Nanobody mutations at the surface of a Caulobacter DUF2147 protein

The surface this nanobody covers is a patch of strands and loops on a DUF2147 domain-containing protein from Caulobacter, a mix of aromatic, aliphatic and charged side chains. All structures and binding effects described here come from computation, not measurement.

Target: METPMLALLLAVSLQAAAPLAGDWVVDLSAKPDQPYFKGMSLRLEADGRVTGSFYDSEIQAGRWKTSKGRTCASFRTTDGQGPYHTSVCQVAEGLEGQTWAEHRNFVFIWRAKPATEADRKAKWW

Starting nanobody: QVQLQESGGGLVQPGGSLRLSCTASESLSNLDRMGWYRQISGKERELVARIYRIGDLTDYSDSVKGRFTITRDNTKNTVYLQMNSLKRGDTAVYYCNAVLRRRFKIYNIWGQGTQVTVSS

Modelled complex:
Amino acid sequence: METPMLALLLAVSLQAAAPLAGDWVVDLSAKPDQPYFKGMSLRLEADGRVTGSFYDSEIQAGRWKTSKGRTCASFRTTDGQGPYHTSVCQVAEGLEGQTWAEHRNFVFIWRAKPATEADRKAKWW
Amino acid sequence: QVQLQESGGGLVQPGGSLRLSCTASESLSNLDRMGWYRQISGKERELVARIYRIGDLTDYSDSVKGRFTITRDNTKNTVYLQMNSLKRGDTAVYYCNAVLRRRFKIYNIWGQGTQVTVSS
């Protein structure tokens, strides 16, 4: 009588394995009626490096790790005035991230979903 | 590529008000930030006010806080600088600035400038 439990565990396991790597649409909208999206591309290297881009800035000093059931990455980008520091983790429906810009005294919290082919052709990508 | 058109400068008495406008040739949602800088005669260009696309966060120089307000109208692709309680020391050429981030590069775009003169 444990067949339903096994099937449930397998289904949960498959969704929890959604990769951190890949192309993502980051939702930076402050208000629902003013959408603001940016592209993020993450490549996870076997040696723990993260390469790619976020917000038209090359990722620097990126590291990733799986620990305590979570796969997360941290990295630095720039707006031309100072560094932005991002932490991002896999979640069930995509990614959840936080970016801190000390030079702006600002933090923003965001979610991301997998990018489609149409997203990659958008002007904001 | 992105072009900025400024307007609203002029001559005003101390204590008066002016509103500067800066219209971008493309949607403001594509610009990382927009703002106003000024150049007082004999000095380097300095930040006056700036508005970021993310969070609509604003920065003001200390000399204008409480007197100037920057706002954004996305439907008109225009950023405004409302300048109240003007002082003789506010006399300067005011420049609109926009920052575009594309293909791992940061582009500063400048308007031609508009003169603001505060004089009796």
């Amino acid at each position: 009588m444990e067949t339903p439990m096994l099937a449930l565990l397998l289904a949960v396991s498959l969704q929890a394995a959604a990769p951190l790597a890949g192309d993502w649409v980051v939702d930076l909208s402050a208000k629902p009626d003013q959408p603001y999206f940016k592209g993020m591309s993450l490549r996870l290297e076997a040696d723990g490096r993260v390469t790619g881009s976020f917000y038209d800035s090359e990722i620097q000093a990126g590291r990733w790790k799986t620990s305590k059931g979570r796969t997360c990455a941290s990295f630095r980008t720039t707006d031309g005035q100072g560094p932005y520091h991002t932490s991002v983790c896999q979640v069930a429906e995509g990614l959840e991230g936080q970016t801190w810009a000390e030079h702006r005294n600002f933090v923003f919290i965001w979610r991301a979903k997998p990018a489609t082919e149409a997203d990659r052709k958008a002007k904001w990508w | 590529q992105v072009q900025l058109q400024e307007s609203g400068g002029g001559l005003v008495q101390p204590g008066g008000s002016l509103r500067l406008s800066c219209t971008a040739s493309e949607s403001l949602s594509n610009l990382d930030r927009m703002g106003w800088y000024r150049q007082i005669s004999g000095k380097e260009r300095e930040l006056v006010a700036r508005i970021y696309r993310i969070g609509d966060l604003t920065d003001y120089s200390d000399s204008v806080k409480g007197r100037f307000t920057i706002t954004r109208d996305n439907t008109k692709n225009t950023v405004y600088l409302q300048m109240n309680s003007l002082k003789r020391g506010d006399t300067a050429v005011y420049y609109c600035n926009a920052v575009l981030r594309r293909r791992f590069k940061i582009y500063n775009i400048w308007g031609q400038g508009t003169q603001v003169t505060v004089s009796s």

Residues are numbered sequentially along each chain, not by an antibody scheme. Every mutation is in the binder, and each mutant is built on and compared with the current lead, initially the starting nanobody.

We begin with I54→A and L57→I in CDR2. I54 lies against the target's L28, Y36, Y55 and F108, and L57 against its F106. With these mutations, the binder is expected to bind much less tightly. The model cannot place the mutant reliably, so there are no contacts to explain the loss.

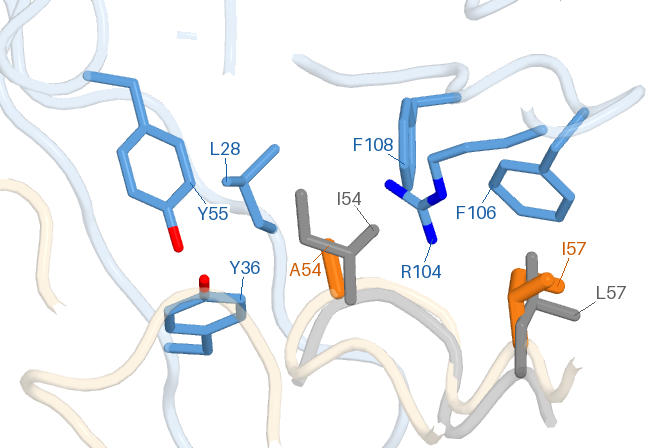
I54→A and L57→I near target L28, Y36, Y55, F106 and F108, with old side chains gray, new ones orange and target residues blue. These views use one predicted model apiece and draw its polar contacts as dashes; the text counts only contacts that most of the models share.

The next mutant has Y52→P in CDR2 and R101→Y in CDR3. Y52 rests on target R104, while R101 hydrogen-bonds to the backbone of target Y55 and T78. The predicted grip loosens greatly, and no dependable pose emerges. Proline may distort CDR2, or tyrosine may be unable to replace arginine's hydrogen bonds.

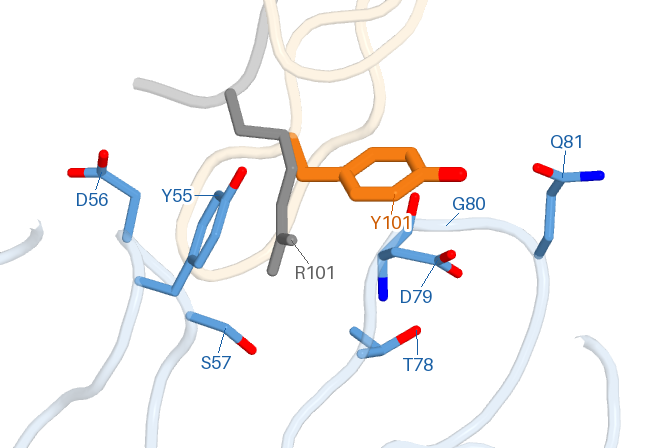
R101→Y, laid onto the earlier design's pose, near target Y55, T78 and D79.

Now take N30→D in CDR1 and G55→L in CDR2. N30 makes no lasting contact, and G55 only grazes target A30. Per the model, the pair probably enhances recognition, and this mutant becomes the current lead. D30 remains out of contact, but L55 settles against target L28 and F108 and forms a backbone hydrogen bond with L28. Binder Y52 also gains a hydrogen bond to target R104. Filling a hydrophobic site that glycine left empty is the likely benefit, though neither mutation is tested alone.

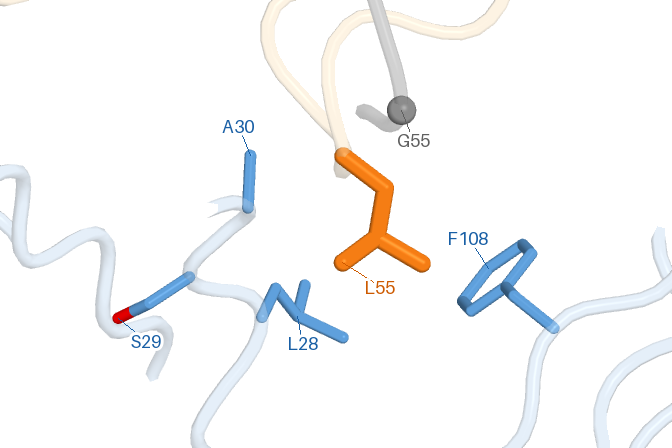
G55→L near target L28, A30 and F108.

Consider R53→L, I54→V and F104→P. R53 bonds to the backbone of target P35 and leans on Y36, I54 touches target Y55 and F108, and F104, in CDR3, covers target S53, D56 and S57. The computed effect is a large drop in engagement. No pose is trustworthy. Proline restricts the backbone and could reshape CDR3, but that is conjecture.

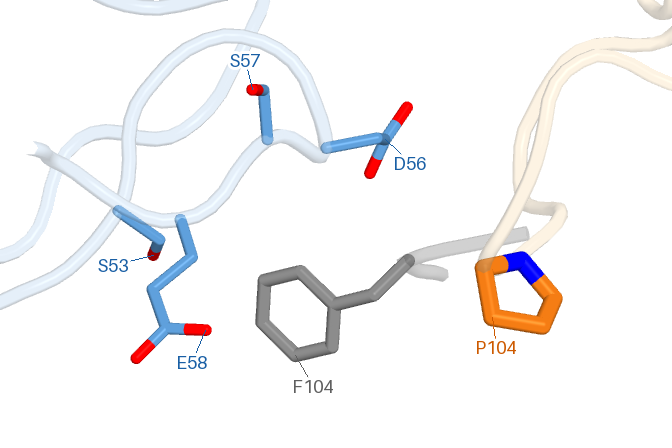
F104→P, laid onto the earlier design's pose, near target S53, D56 and S57.

Another mutant combines R53→L, L57→I and I106→N, at positions facing target P35 and Y36, F106, and D79 respectively. When these enter the current lead, predicted binding declines sharply. The placement is again uncertain, and the loss cannot be assigned to any one mutation.

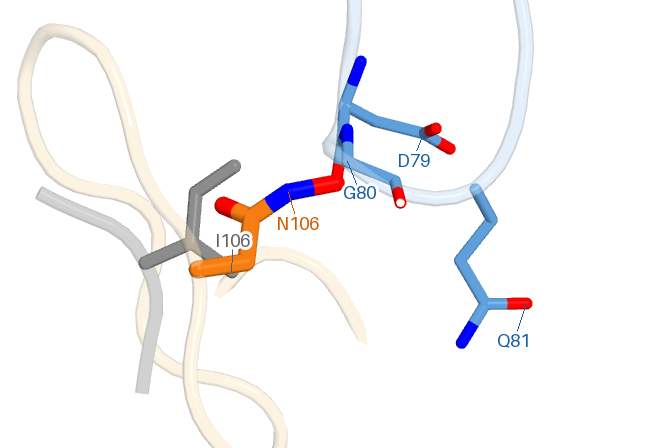
I106→N near target D79, G80 and Q81.

Next come Y52→F and L57→K. Y52 hydrogen-bonds to target R104 and contacts both it and F106, while L57 also sits on F106. This binder is expected to bind less tightly. F52 still touches R104 but has no hydroxyl to bond with, K57 stays on F106, and binder L55 loses its backbone bond to target L28. Those lost bonds may matter, as may a lysine's positive charge near the target's arginine.

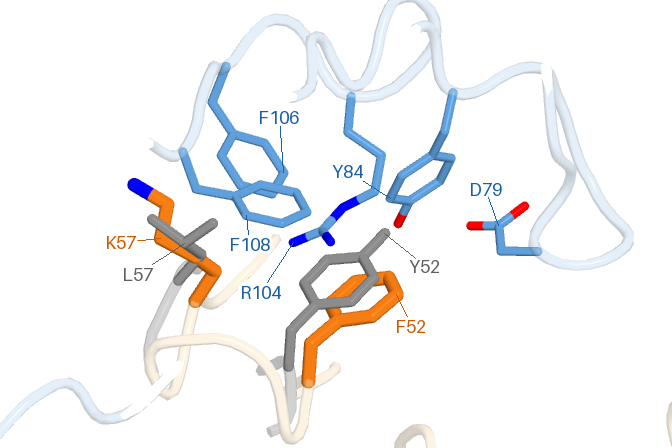
Y52→F and L57→K near target R104, F106 and F108.

We turn to I54→T, D56→N and I106→V. These binder positions touch target Y55 and F108, A30, and D79 respectively. The modelled grip is much weakened, with no credible pose. Threonine brings a hydroxyl into hydrophobic surroundings, which could be costly, but no contacts confirm this.

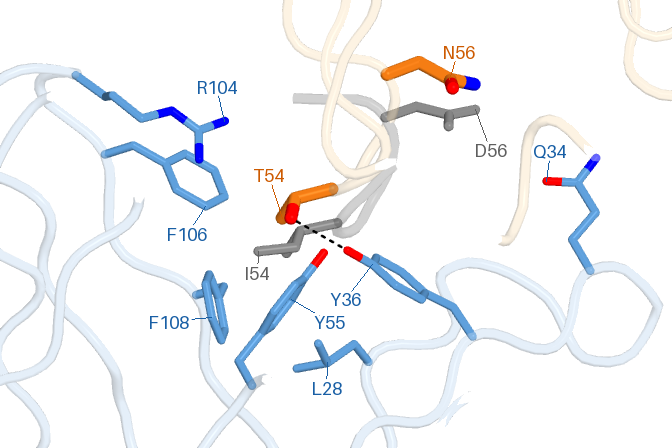
I54→T and D56→N near target L28, Y36, Y55 and F108.

Now consider Y52→K, L57→R and F104→R. Y52 and L57 cover the target's R104 and F106, and F104 lies over its S53, D56 and S57. Per the model, these mutations probably impair recognition severely. The mutant finds no convincing position. Two added positive charges near target R104 make repulsion a plausible cause.

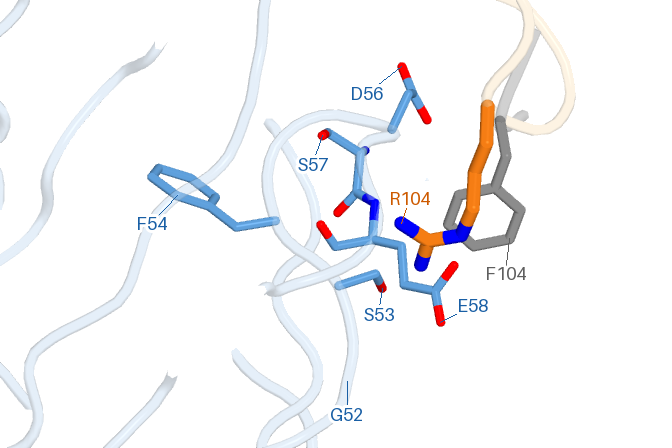
F104→R, laid onto the earlier design's pose, near target S53, D56 and E58.

The following mutant carries Y52→M, R53→L and R103→Y. Y52 bonds to target R104, R53 engages target P35 and Y36, and R103 brushes target D56 and W125. Predicted engagement is reduced relative to the current lead. M52 and L53 still touch R104 and Y36 but lose the hydrogen bonds, while Y103 bonds to target D56 through its backbone. Binder L55 again loses its bond to target L28. A new salt bridge from binder E26 to target K123 apparently does not compensate.

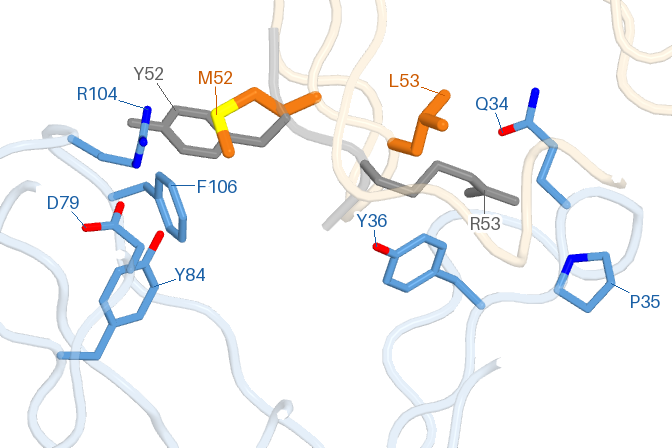
Y52→M and R53→L near target P35, Y36, R104 and F106.

Take R53→F, I54→A and F104→G. R53 meets target P35 and Y36, I54 meets target Y55 and F108, and F104 covers target S53, D56 and S57. With these introduced, computed binding improves, and all three pass into the current lead. F53 lies on Y36, A54 fits against target L28 and Y36, and the backbone of G104 bonds to target D56. The binder's S29, D30 and framework R72 now engage target P35, K123 and Q34, although Y52 loses its hydrogen bond.

Smaller residues at 54 and 104 may let the loops settle differently while the new ring rests on Y36. I54→A also appeared in the first mutant, so a mutation cannot be judged by the fate of its group.

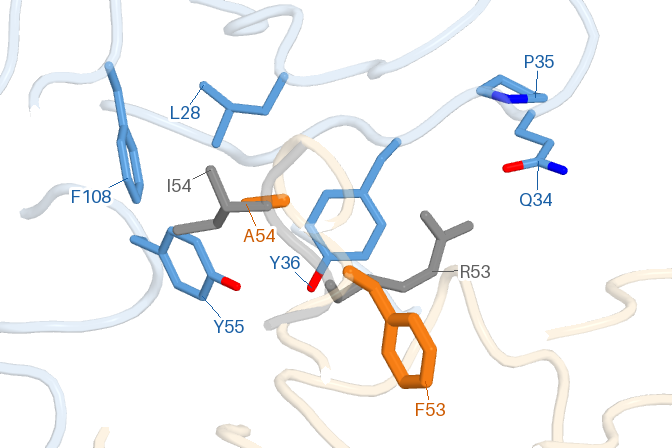
I54→A and R53→F near target L28, P35, Y36 and F108.

Next are S29→E, Y52→L and L55→D. Binder S29 bonds to the backbone of target P35, Y52 rests on target R104, and L55 contacts target L28, F106 and F108. The mutant is expected to bind far less tightly. E29 touches P35 without the bond, and L52 stays on R104. D55 keeps the backbone bond to L28 but no longer packs against it. Placing a carboxylate beside two phenylalanines probably carries a heavy cost in lost hydration.

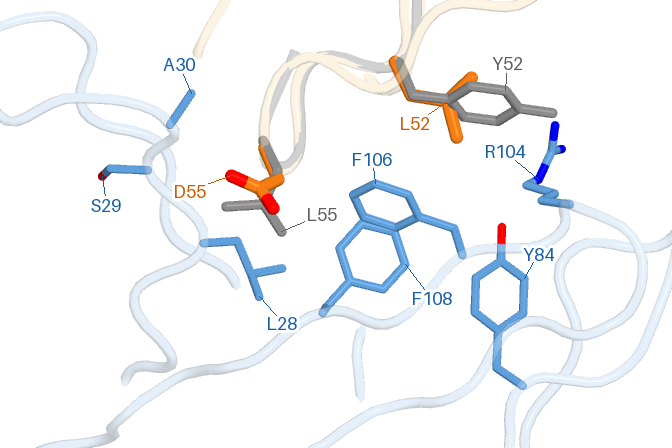
L55→D and Y52→L near target L28, R104, F106 and F108.

Another mutant pairs Y52→E with R103→Y. Y52 lies on target R104, and the backbone of R103 bonds to target D56. The predicted grip slackens greatly. E52 forms a salt bridge with R104, but Y103 hardly reaches D56, and binder S29 and D32 lose their bonds to target P35 and Y55. A salt bridge evidently guarantees no gain, and the tyrosine ring may suit this site better.

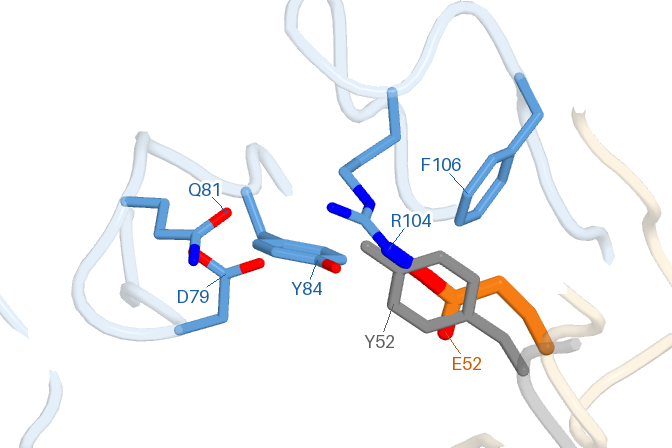
Y52→E near target D79, R104 and F106.

Now take S29→N and L55→N, replacing the serine bonded to target P35 and the leucine set among target L28, F106 and F108. Per the model, recognition probably suffers badly. N29 moves onto target Y36 and loses the bond, while N55 keeps the phenylalanines but loses L28. Since a neutral amide fares poorly too, position 55 seems to need a hydrophobic side chain, although both mutants also replace S29.

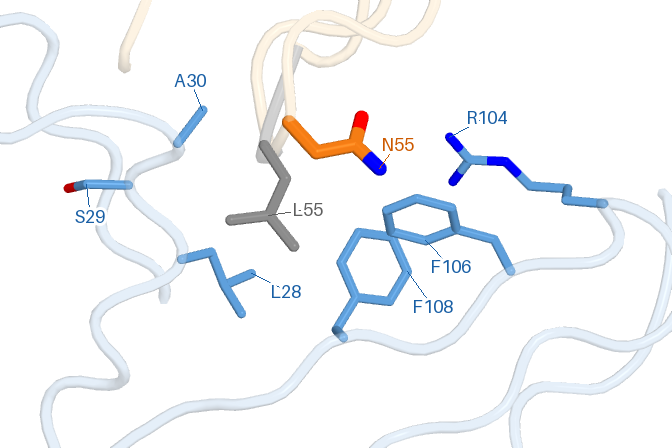
L55→N near target L28, F106 and F108.

Consider D30→E, R103→V and K105→H. D30 touches target K123, R103 bonds through its backbone to target D56, and K105 skims that same aspartate. The computed effect is weaker engagement. E30 gains a salt bridge to K123, but V103 and H105 have little or no contact, and binder S29 loses its bond to target P35. Removing two positive charges near an acidic residue may outweigh the new bridge.

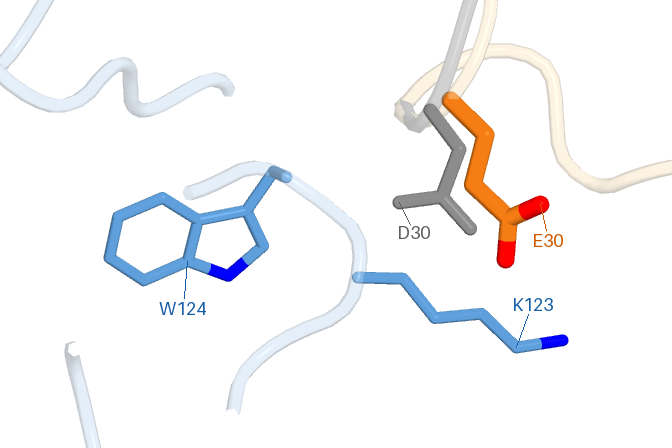
D30→E near target K123 and W124.

Then come R33→L in CDR1 and L57→S. R33 by now only grazes target D79 and Q81, while L57 contacts target F106 and F108. On their introduction, predicted binding improves, and both are carried forward. L33 makes no steady contact, whereas binder S57 stays on F106 and hydrogen-bonds to target R104. Binder D32 trades its bond to target Y55 for a salt bridge with K38. The serine's new bond may help, as may removing an arginine that sat close to R104 in some earlier models.

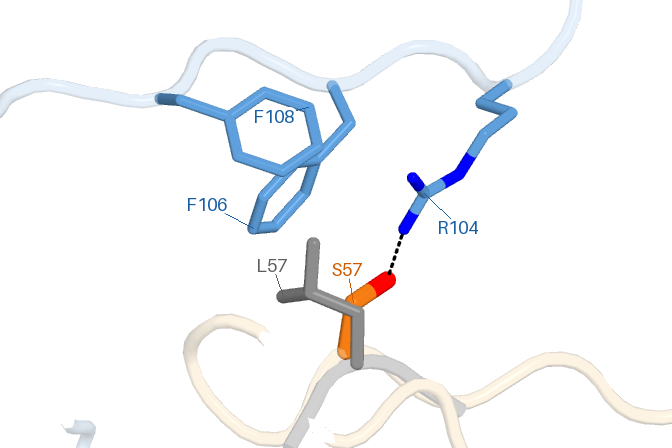
L57→S near target R104, F106 and F108.

This mutant is the best overall, with a confidently modelled interface and much stronger predicted binding than the starting nanobody. It carries N30→D, R33→L, R53→F, I54→A, G55→L, L57→S and F104→G.

Final nanobody: QVQLQESGGGLVQPGGSLRLSCTASESLSDLDLMGWYRQISGKERELVARIYFALDSTDYSDSVKGRFTITRDNTKNTVYLQMNSLKRGDTAVYYCNAVLRRRGKIYNIWGQGTQVTVSS

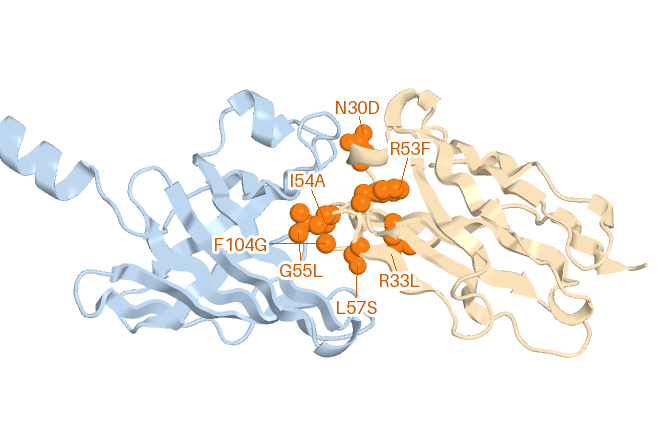
The whole final complex, with the target pale blue, the binder pale orange and side chains that differ from the start as orange spheres.

What does this target want? Mutations always came in groups, so the preferences are inferred. The predictions favor a CDR2 that covers the target's L28, Y36, F106 and F108, with an aromatic ring at binder position 53, a small alanine at 54 and a hydrophobic leucine at 55. Facing target R104, they favor tyrosine at 52 and serine at 57. In CDR1, they favor S29 for the backbone of target P35 and an acidic D32 for target K38. In CDR3, they favor R101 reaching target T78, and arginines at 102 and 103 with glycine at 104, whose backbones bond to target D56.

The predictions argue against polar side chains at 55, added positive charge near target R104 and prolines at 52 or 104. Every mutant that replaces Y52, S29 or R103 is predicted to bind more weakly, even when it gains a salt bridge.